Student: The target is a STAS domain-containing protein from Actinomycetes: MPLFRHHRRRSGPVPSSGREVVRLRGDLDARTVGRTGRHLLRMIEKGPDVLEVDLTELRHLSPVGCAAFFTAVRAARVRGTRLIITHPSDQARTAMRQIGLTYALTRWETGTR

The starting nanobody is: QVQLQESGGGLVQPGSSLRLSCAASGFAFHKYLMHWVRQAPGKGPEWVSIIFDDSSLTNYATSVKGRFSISRDNPSKTLYLQMNSLRPEDSAVYYCARDVSYDDSDDSGDLFFAYRGQGTQVTVSS

Modelled complex:
């Protein structure tokens, strides 16, 4: 399992995966957390060095919605991706603090370390 | 198919401890991050805790941190919540819930609550 690189991926002419950005919009809550989590997983599976999750257009983040970021943290650790969350509103920052997400993110760099 | 069954709730006094269990079947339990969620009467669901598929990270809502401990046993497909120093505000129905992982499941917009059991009642009263 750790040795083989032969996977379902296809080669590209130039890697576009050094830094990827996902912009979240609307509400991240109980209705959307599963879909958002899977979206982040798919982006991490592309193998970027850095995945930025941009919250500029996120209107509301519930504590339940923050679970999608834990899903992303686990996946990023496995892939060696640096996960960065940017532009959280005051409301989003408060929600992330309530579930300890900010602590989990500061203790995580990449899975290769 | 996917089944989660919570147990271990009860009526207890403040300061007591309880250990909740969640028996999982019908899916590859070891591939999934798991959660505990609770819901008090007349309130929306409140996230309580998460554990990674390999137990390498656990985390908790601030309201329960330091009092509750999540764990799992992948061979027996069982999730646990050890609840200490219980308070009346902990009274709720507790659910375990499956999260998204590397599984090849459909992306039909399911919430992690969509794969929860019937719940187990915890009542803390003097």
């Amino acid at each position: 399992m750790p040795l083989f690189r032969h996977h379902r991926r296809r080669s590209g002419p130039v890697p576009s995966s050094g830094r990827e950005v996902v912009r979240l919009r609307g509400d991240l809550d109980a209705r959307t957390v599963g879909r958002t989590g899977r979206h982040l997983l798919r982006m991490i599976e592309k193998g970027p060095d850095v995945l930025e999750v941009d919250l500029t257009e996120l209107r509301h983040l519930s504590p339940v919605g923050c679970a999608a970021f834990f899903t992303a943290v686990r996946a990023a650790r496995v892939r060696g991706t640096r996960l960065i969350i940017t532009h959280p509103s005051d409301q989003a920052r408060t929600a992330m603090r309530q579930i300890g997400l900010t602590y989990a993110l500061t203790r995580w760099e990449t899975g290769t370390r | 198919q996917v089944q989660l069954q919570e147990s271990g709730g009860g009526l207890v006094q403040p300061g007591s401890s309880l250990r909740l269990s969640c028996a999982a079947s019908g899916f590859a339990f070891h591939k999934y991050l798991m959660h505990w969620v609770r819901q008090a009467p007349g309130k929306g669901p409140e996230w309580v805790s998460i554990i990674f598929d390999d137990s390498s990270l656990t985390n908790y809502a601030t309201s329960v941190k330091g009092r509750f401990s999540i764990s799992r046993d992948n061979p027996s497909k069982t999730l646990y919540l050890q609840m200490n120093s219980l308070r009346p505000e902990d009274s709720a129905v507790y659910y375990c819930a499956r999260d998204v992982s590397y599984d090849d499941s459909d992306d039909s917009g399911d919430l992690f609550f969509a794969y929860r059991g019937q719940g187990t009642q915890v009542t803390v009263s003097s």

Tutor: All the structures and binding outcomes here are computer predictions, not measurements.

Student: Could the binder mutation Ser56Arg weaken the interaction with the target?

Tutor: Yes, it likely weakens it. Ser56, in CDR2, only grazes the target's Arg77, and with arginine there the binder cannot be placed reliably. A long side chain may fit poorly.

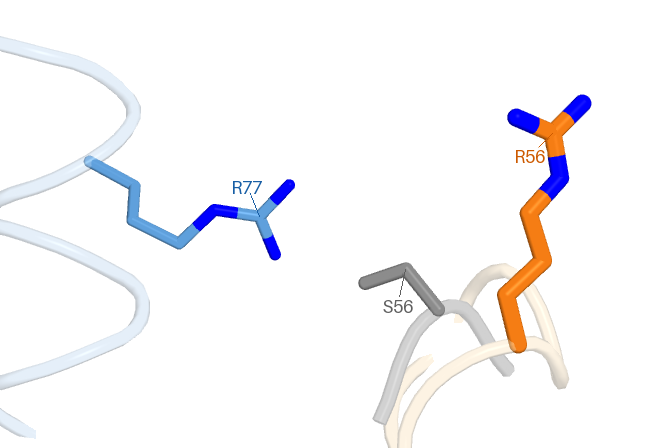
Ser56Arg, with the old side chain in gray, the new one in orange and the target's Arg77 in blue. Here and below, any dashes link polar atoms that lie close in one sampled model; some don't hold up in repeat predictions, and the text doesn't count them.

Student: What happens to binding in the Ser56Leu variant?

Tutor: It likely goes down, again with no dependable pose. Leucine is uncharged, so size is a more plausible common cause than repulsion from the target's Arg77. The starting design remains the current lead.

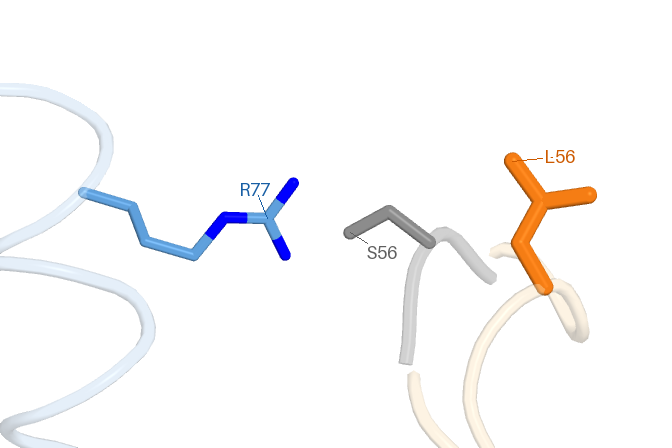
Ser56Leu beside the target's Arg77.

Student: In which direction does Leu111Asp push binding?

Tutor: Upward, by prediction, making this the current lead. In CDR3, Leu111 brushes the target's Ala30, Arg31 and Gly34, and aspartate stays near Ala30 and Arg31. Elsewhere, the binder's Tyr102 gains packing against target Arg74. A negative charge may suit the neighborhood of Arg31, although no salt bridge appears.

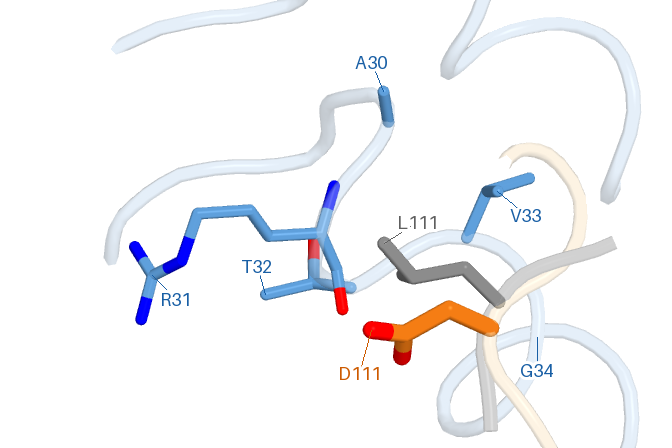
Leu111Asp with the target stretch from Ala30 to Gly34.

Student: Does Asp110Glu/Phe113Asn confer improved recognition of the target?

Tutor: No, predicted recognition worsens sharply. In the current lead, Asp110 lightly touches the target's Gly34 and Arg38, and Phe113 its Ala30. The variant has no reliable pose, so I cannot separate the effect of lengthening the acid from that of losing the ring.

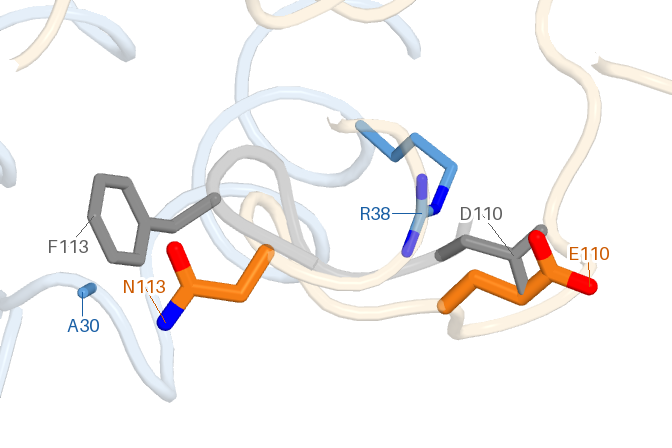
Asp110Glu/Phe113Asn with the target's Ala30 and Arg38.

Student: Could Tyr102Phe weaken the interaction?

Tutor: Unlikely; it is expected to stay similar, and the current lead stands. Tyr102, in CDR3, hydrogen-bonds to and rests against the target's Arg74. Without the hydroxyl, the ring lies against target Leu41 and Glu45, while the binder's Phe113 picks up target Val64. The gains and losses may cancel.

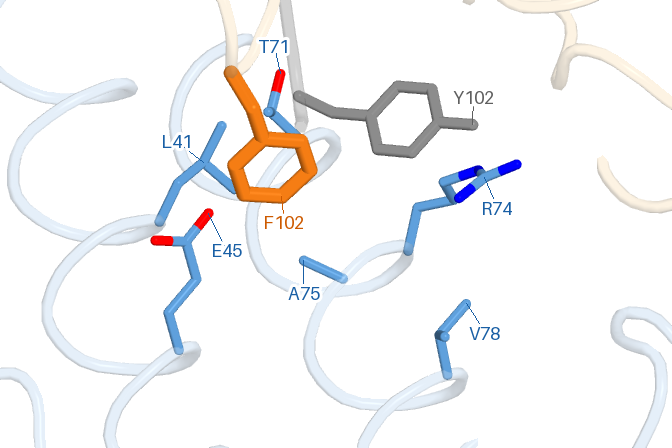
Tyr102Phe among the target's Leu41, Glu45, Thr71 and Arg74.

Student: What happens to binding with Phe52Leu?

Tutor: It likely drops, so Phe52 stays. Either side chain at this CDR2 position leans on the target's Arg74, but the binder's Tyr102 loses its packing there. A flat aromatic ring may support that arginine better than branched leucine does.

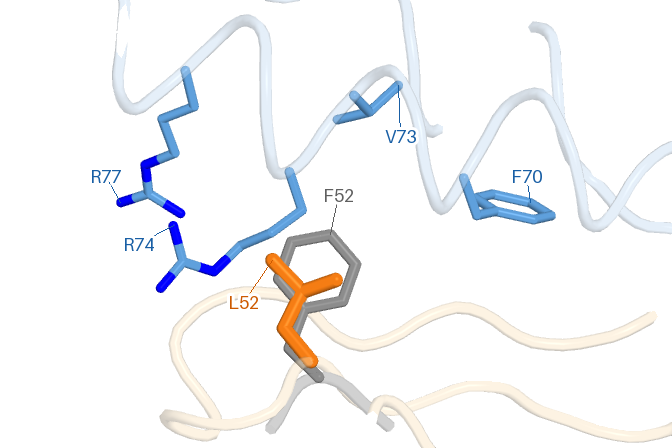
Phe52Leu with the target's Phe70, Val73, Arg74 and Arg77.

Student: In which direction does Leu33Ser/Val100Pro push binding?

Tutor: Upward in the model, and both mutations join the current lead. In CDR1, Leu33 sits against the target's Thr71 and Arg74, whereas serine makes no lasting contact. In CDR3, Val100 packs against target Gly34 and Arg38; proline keeps Gly34 and hydrogen-bonds through its backbone to Arg38. The binder's Thr62 and Ser101 gain packing on target Gln98 and Gly37, respectively, while its Tyr102 comes off Arg74. Proline may stiffen the loop helpfully, but neither mutation is tested alone.

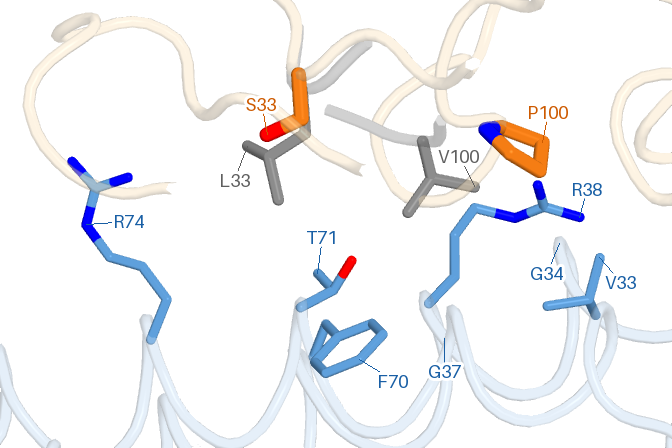
Leu33Ser/Val100Pro with the target's Gly34, Gly37, Arg38, Thr71 and Arg74.

Student: Does Asp110Ile improve recognition?

Tutor: No, recognition is predicted to worsen. Asp110 now forms salt bridges with the target's Arg35 and Arg38, plus hydrogen bonds to the backbone of Gly34 and Arg35. Isoleucine merely skims target Ala30, Arg31 and Gly34, and the binder's Phe52, Thr62 and Pro100 lose contacts too. This basic helix seems to favor a carboxylate, and Asp110 is kept.

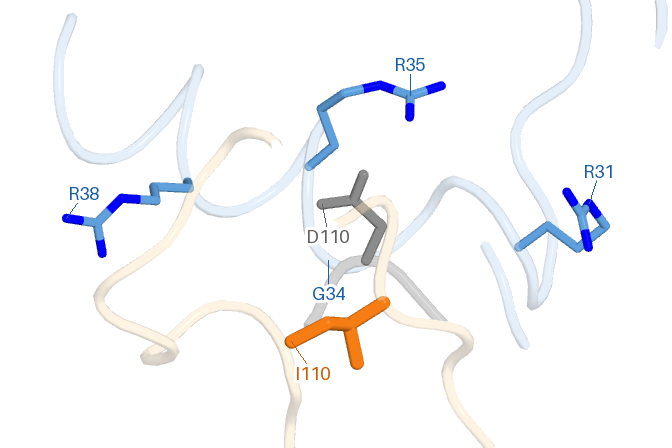
Asp110Ile with the target's Arg31, Gly34, Arg35 and Arg38.

Student: Could Tyr102Phe/Asp111Leu weaken the interaction?

Tutor: Yes, weaker binding is expected, so the pair is dropped. Phe102 nestles against the target's Leu41, Glu45, Ala75 and Arg79, where tyrosine only brushes Leu41 and Thr71. Binder position 111 shifts its faint contact from target Ala30 and Arg31 to Gly34, and the binder's Pro100 loses its hold on Gly34 and Arg38. The earlier single mutations point to the loss of Asp111 as the likelier cause.

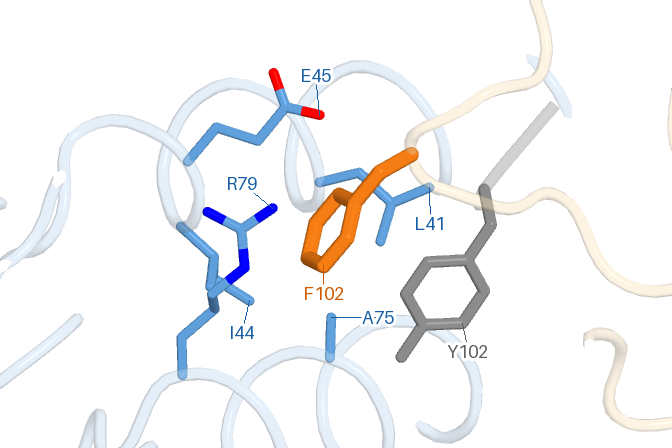
Tyr102Phe near the target's Leu41, Glu45, Ala75 and Arg79, with the old binder overlaid on the new pose.

Student: What happens to binding in the Asp54Tyr/Tyr102Ile variant?

Tutor: It likely falls, and the current lead stands. Asp54, in CDR2, forms a salt bridge with the target's Arg74, which tyrosine replaces with packing alone. The binder's Ile102, like Tyr102, hardly reaches target Leu41 and Thr71. The lost charge pair is a plausible cause, though this round does not isolate it.

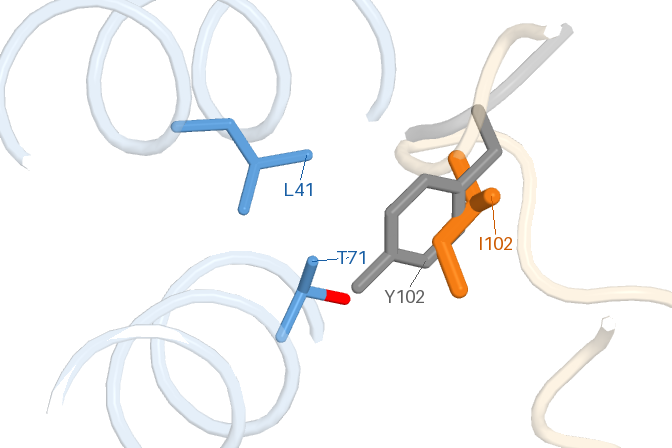
Tyr102Ile with the target's Leu41 and Thr71.

Student: Which way does Gly109Phe/Phe112Tyr push binding?

Tutor: Steeply downward, by prediction, with no trustworthy pose. In the current lead's CDR3, Gly109 skirts the target's Gly34 and Arg38, while Phe112 sits among its Ala30, Val33, Val64 and Ala67. Bulk in place of glycine could crowd the helix, a hydroxyl could disturb that nonpolar patch, or both.

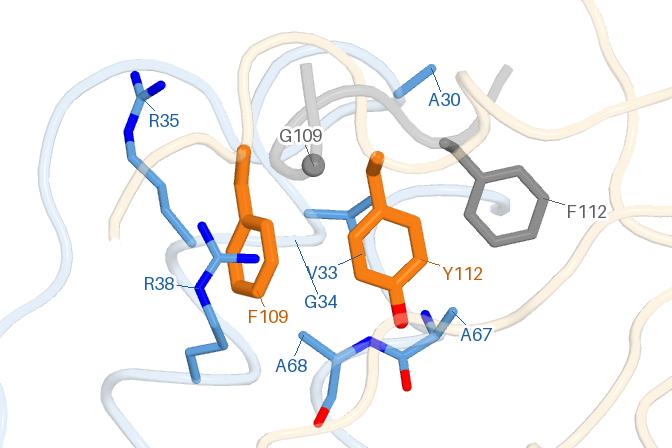
Gly109Phe/Phe112Tyr overlaid on the earlier design's pose, with the target's Ala30, Val33, Gly34, Arg38 and Ala67.

Student: Does Leu57Gly/Tyr102Phe confer improved recognition?

Tutor: Yes, modelled recognition improves, and both mutations enter the current lead. In CDR2, Leu57 grazes the target's Arg74 and Trp108, while glycine grazes its Arg77. The binder's Phe102 keeps only a faint touch on target Leu41. These contacts do not explain the gain. Tyr102Phe alone is neutral in an earlier background, which hints at a role for Gly57 without establishing it.

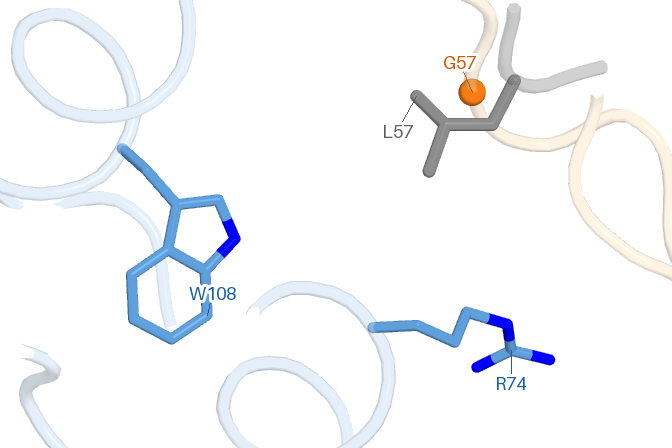
Leu57Gly with the target's Arg74 and Trp108.

Student: Could Phe112His weaken the interaction?

Tutor: Yes, it is predicted to weaken it greatly. Histidine packs against the target's Ala30 and Arg31 and hydrogen-bonds to their backbone, but gives up phenylalanine's contacts with Val33, Val64 and Ala67. The binder's Asp110 also loses its backbone bond to target Gly34. New polar bonds apparently cannot replace that hydrophobic packing, and Phe112 stays.

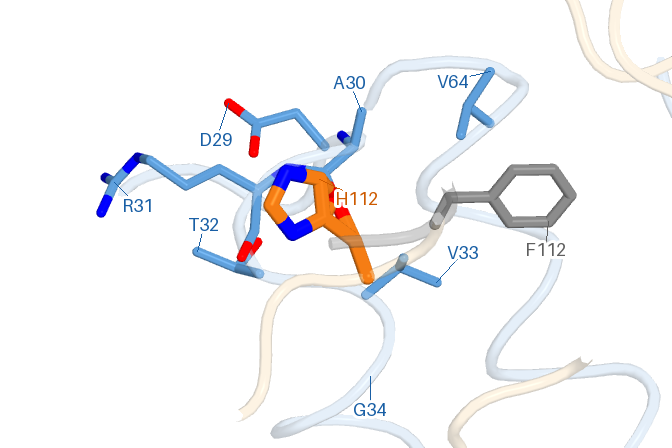
Phe112His with the target's Ala30, Arg31, Val33, Gly34 and Val64.

Student: What happens to binding with Pro100Ile/Ser101Val?

Tutor: It likely goes far down, so neither is kept. Isoleucine retains proline's packing on the target's Gly34 but loses the backbone bond to Arg38. The binder's Ser101 hydrogen-bonds to the backbone of target Val33 and fits against Gly37 and Thr71; valine only brushes Arg38 and Leu41. Branched side chains may keep the loop from lying close to the helix, though their separate effects are unknown.

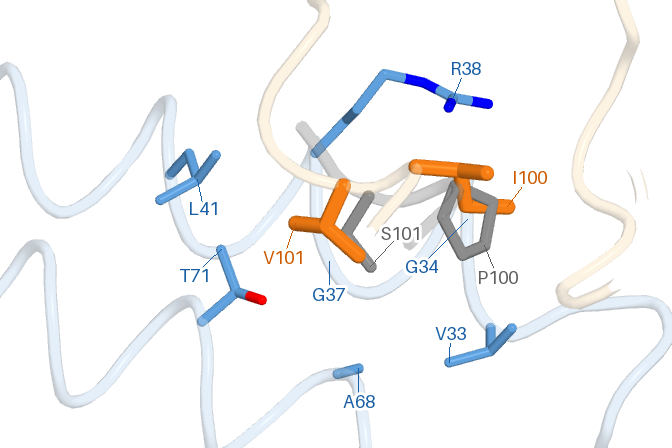
Pro100Ile/Ser101Val with the target's Val33, Gly34, Gly37, Arg38, Leu41 and Thr71.

Student: In which direction does Phe52Tyr/Ser108Trp push binding?

Tutor: Strongly downward in the model, leaving the current lead unchanged. Tyr52 still rests on the target's Arg74 but trades packing on Phe70 for a hydrogen bond to its backbone, and the binder's Phe112 loses target Ala67. Position 108, in CDR3, has no persistent target contact before or after, yet tryptophan could reshape the loop, so either mutation may be responsible.

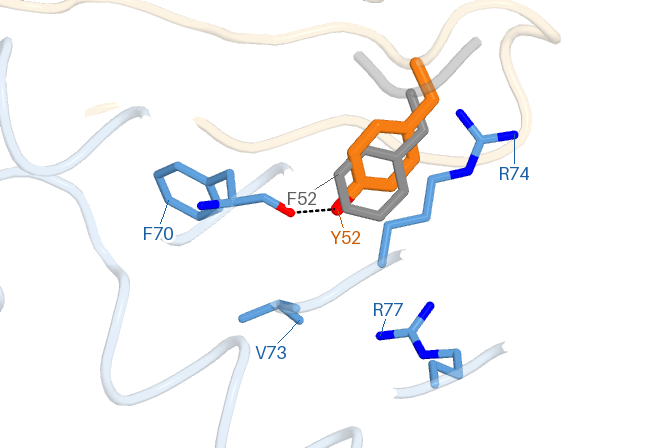
Phe52Tyr with the target's Phe70, Val73, Arg74 and Arg77.

Student: Does Ser56Arg/Asn59Ile improve recognition?

Tutor: No, predicted recognition is far worse. Asn59, in CDR2, lies against the target's Phe70 and hydrogen-bonds to the backbone of its Ile99 and Gly100. Isoleucine packs against target Phe70 and Ala104, but its side chain cannot make those bonds. The binder's Arg56 loses serine's light contact with target Arg74 and Arg77. Ser56Arg is unfavorable alone in the first round, so both mutations may contribute.

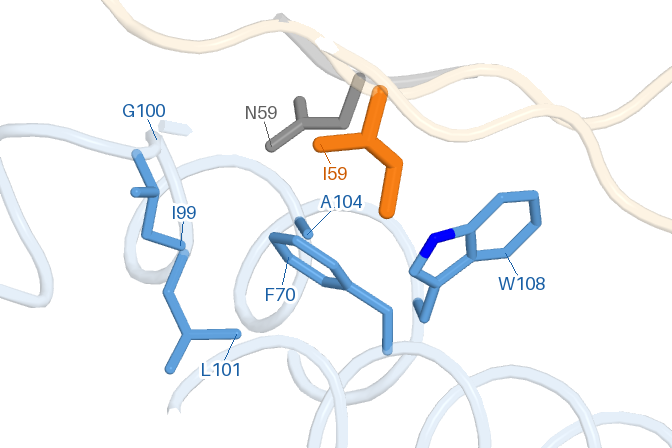
Asn59Ile with the target's Phe70, Ile99, Gly100 and Ala104.

Student: Which design comes out best overall?

Tutor: The one carrying Leu33Ser/Leu57Gly/Val100Pro/Tyr102Phe/Leu111Asp. It is predicted to bind far better than the start, with a confidently modelled interface: QVQLQESGGGLVQPGSSLRLSCAASGFAFHKYSMHWVRQAPGKGPEWVSIIFDDSSGTNYATSVKGRFSISRDNPSKTLYLQMNSLRPEDSAVYYCARDPSFDDSDDSGDDFFAYRGQGTQVTVSS

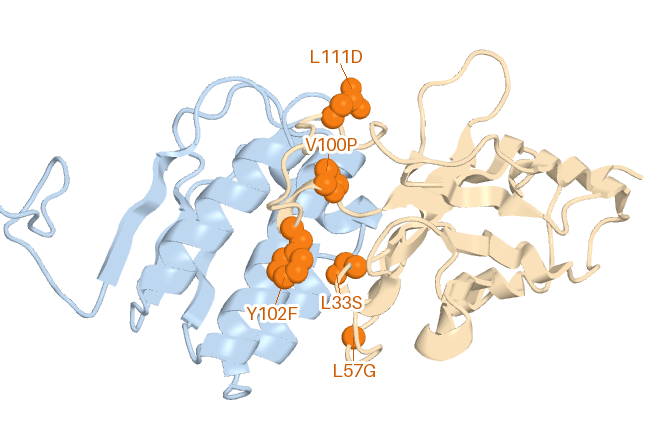
The final complex, with the target in pale blue, the binder in pale orange and side chains that differ from the start as orange spheres.

Student: What does this target want from a binder?

Tutor: The predictions favor nonpolar packing flanked by acids. The binder's Phe112 covers the target's Ala30, Val33, Val64 and Ala67, while binder Trp47, Ile50 and Phe52 gather around target Phe70. The binder's Asp53 and Asp54 pair with target Arg74, and its Asp110 with target Arg35 and Arg38. Aspartate is also preferred to leucine at binder position 111.

The favored design holds the target's backbone through hydrogen bonds from Asn59, Thr62 and Ser101, and keeps compact Pro100 and Gly109 beside target Arg38. Binder position 102 accepts tyrosine or phenylalanine. The predictions argue against bulk at binder position 56, leucine at 52, histidine at 112 and isoleucine at 110. With less certainty, since the evidence comes from paired mutations, they also discourage tyrosine at 52 or 112 and bulkier, more hydrophobic replacements for Asp54, Asn59, Pro100, Ser101 or Gly109.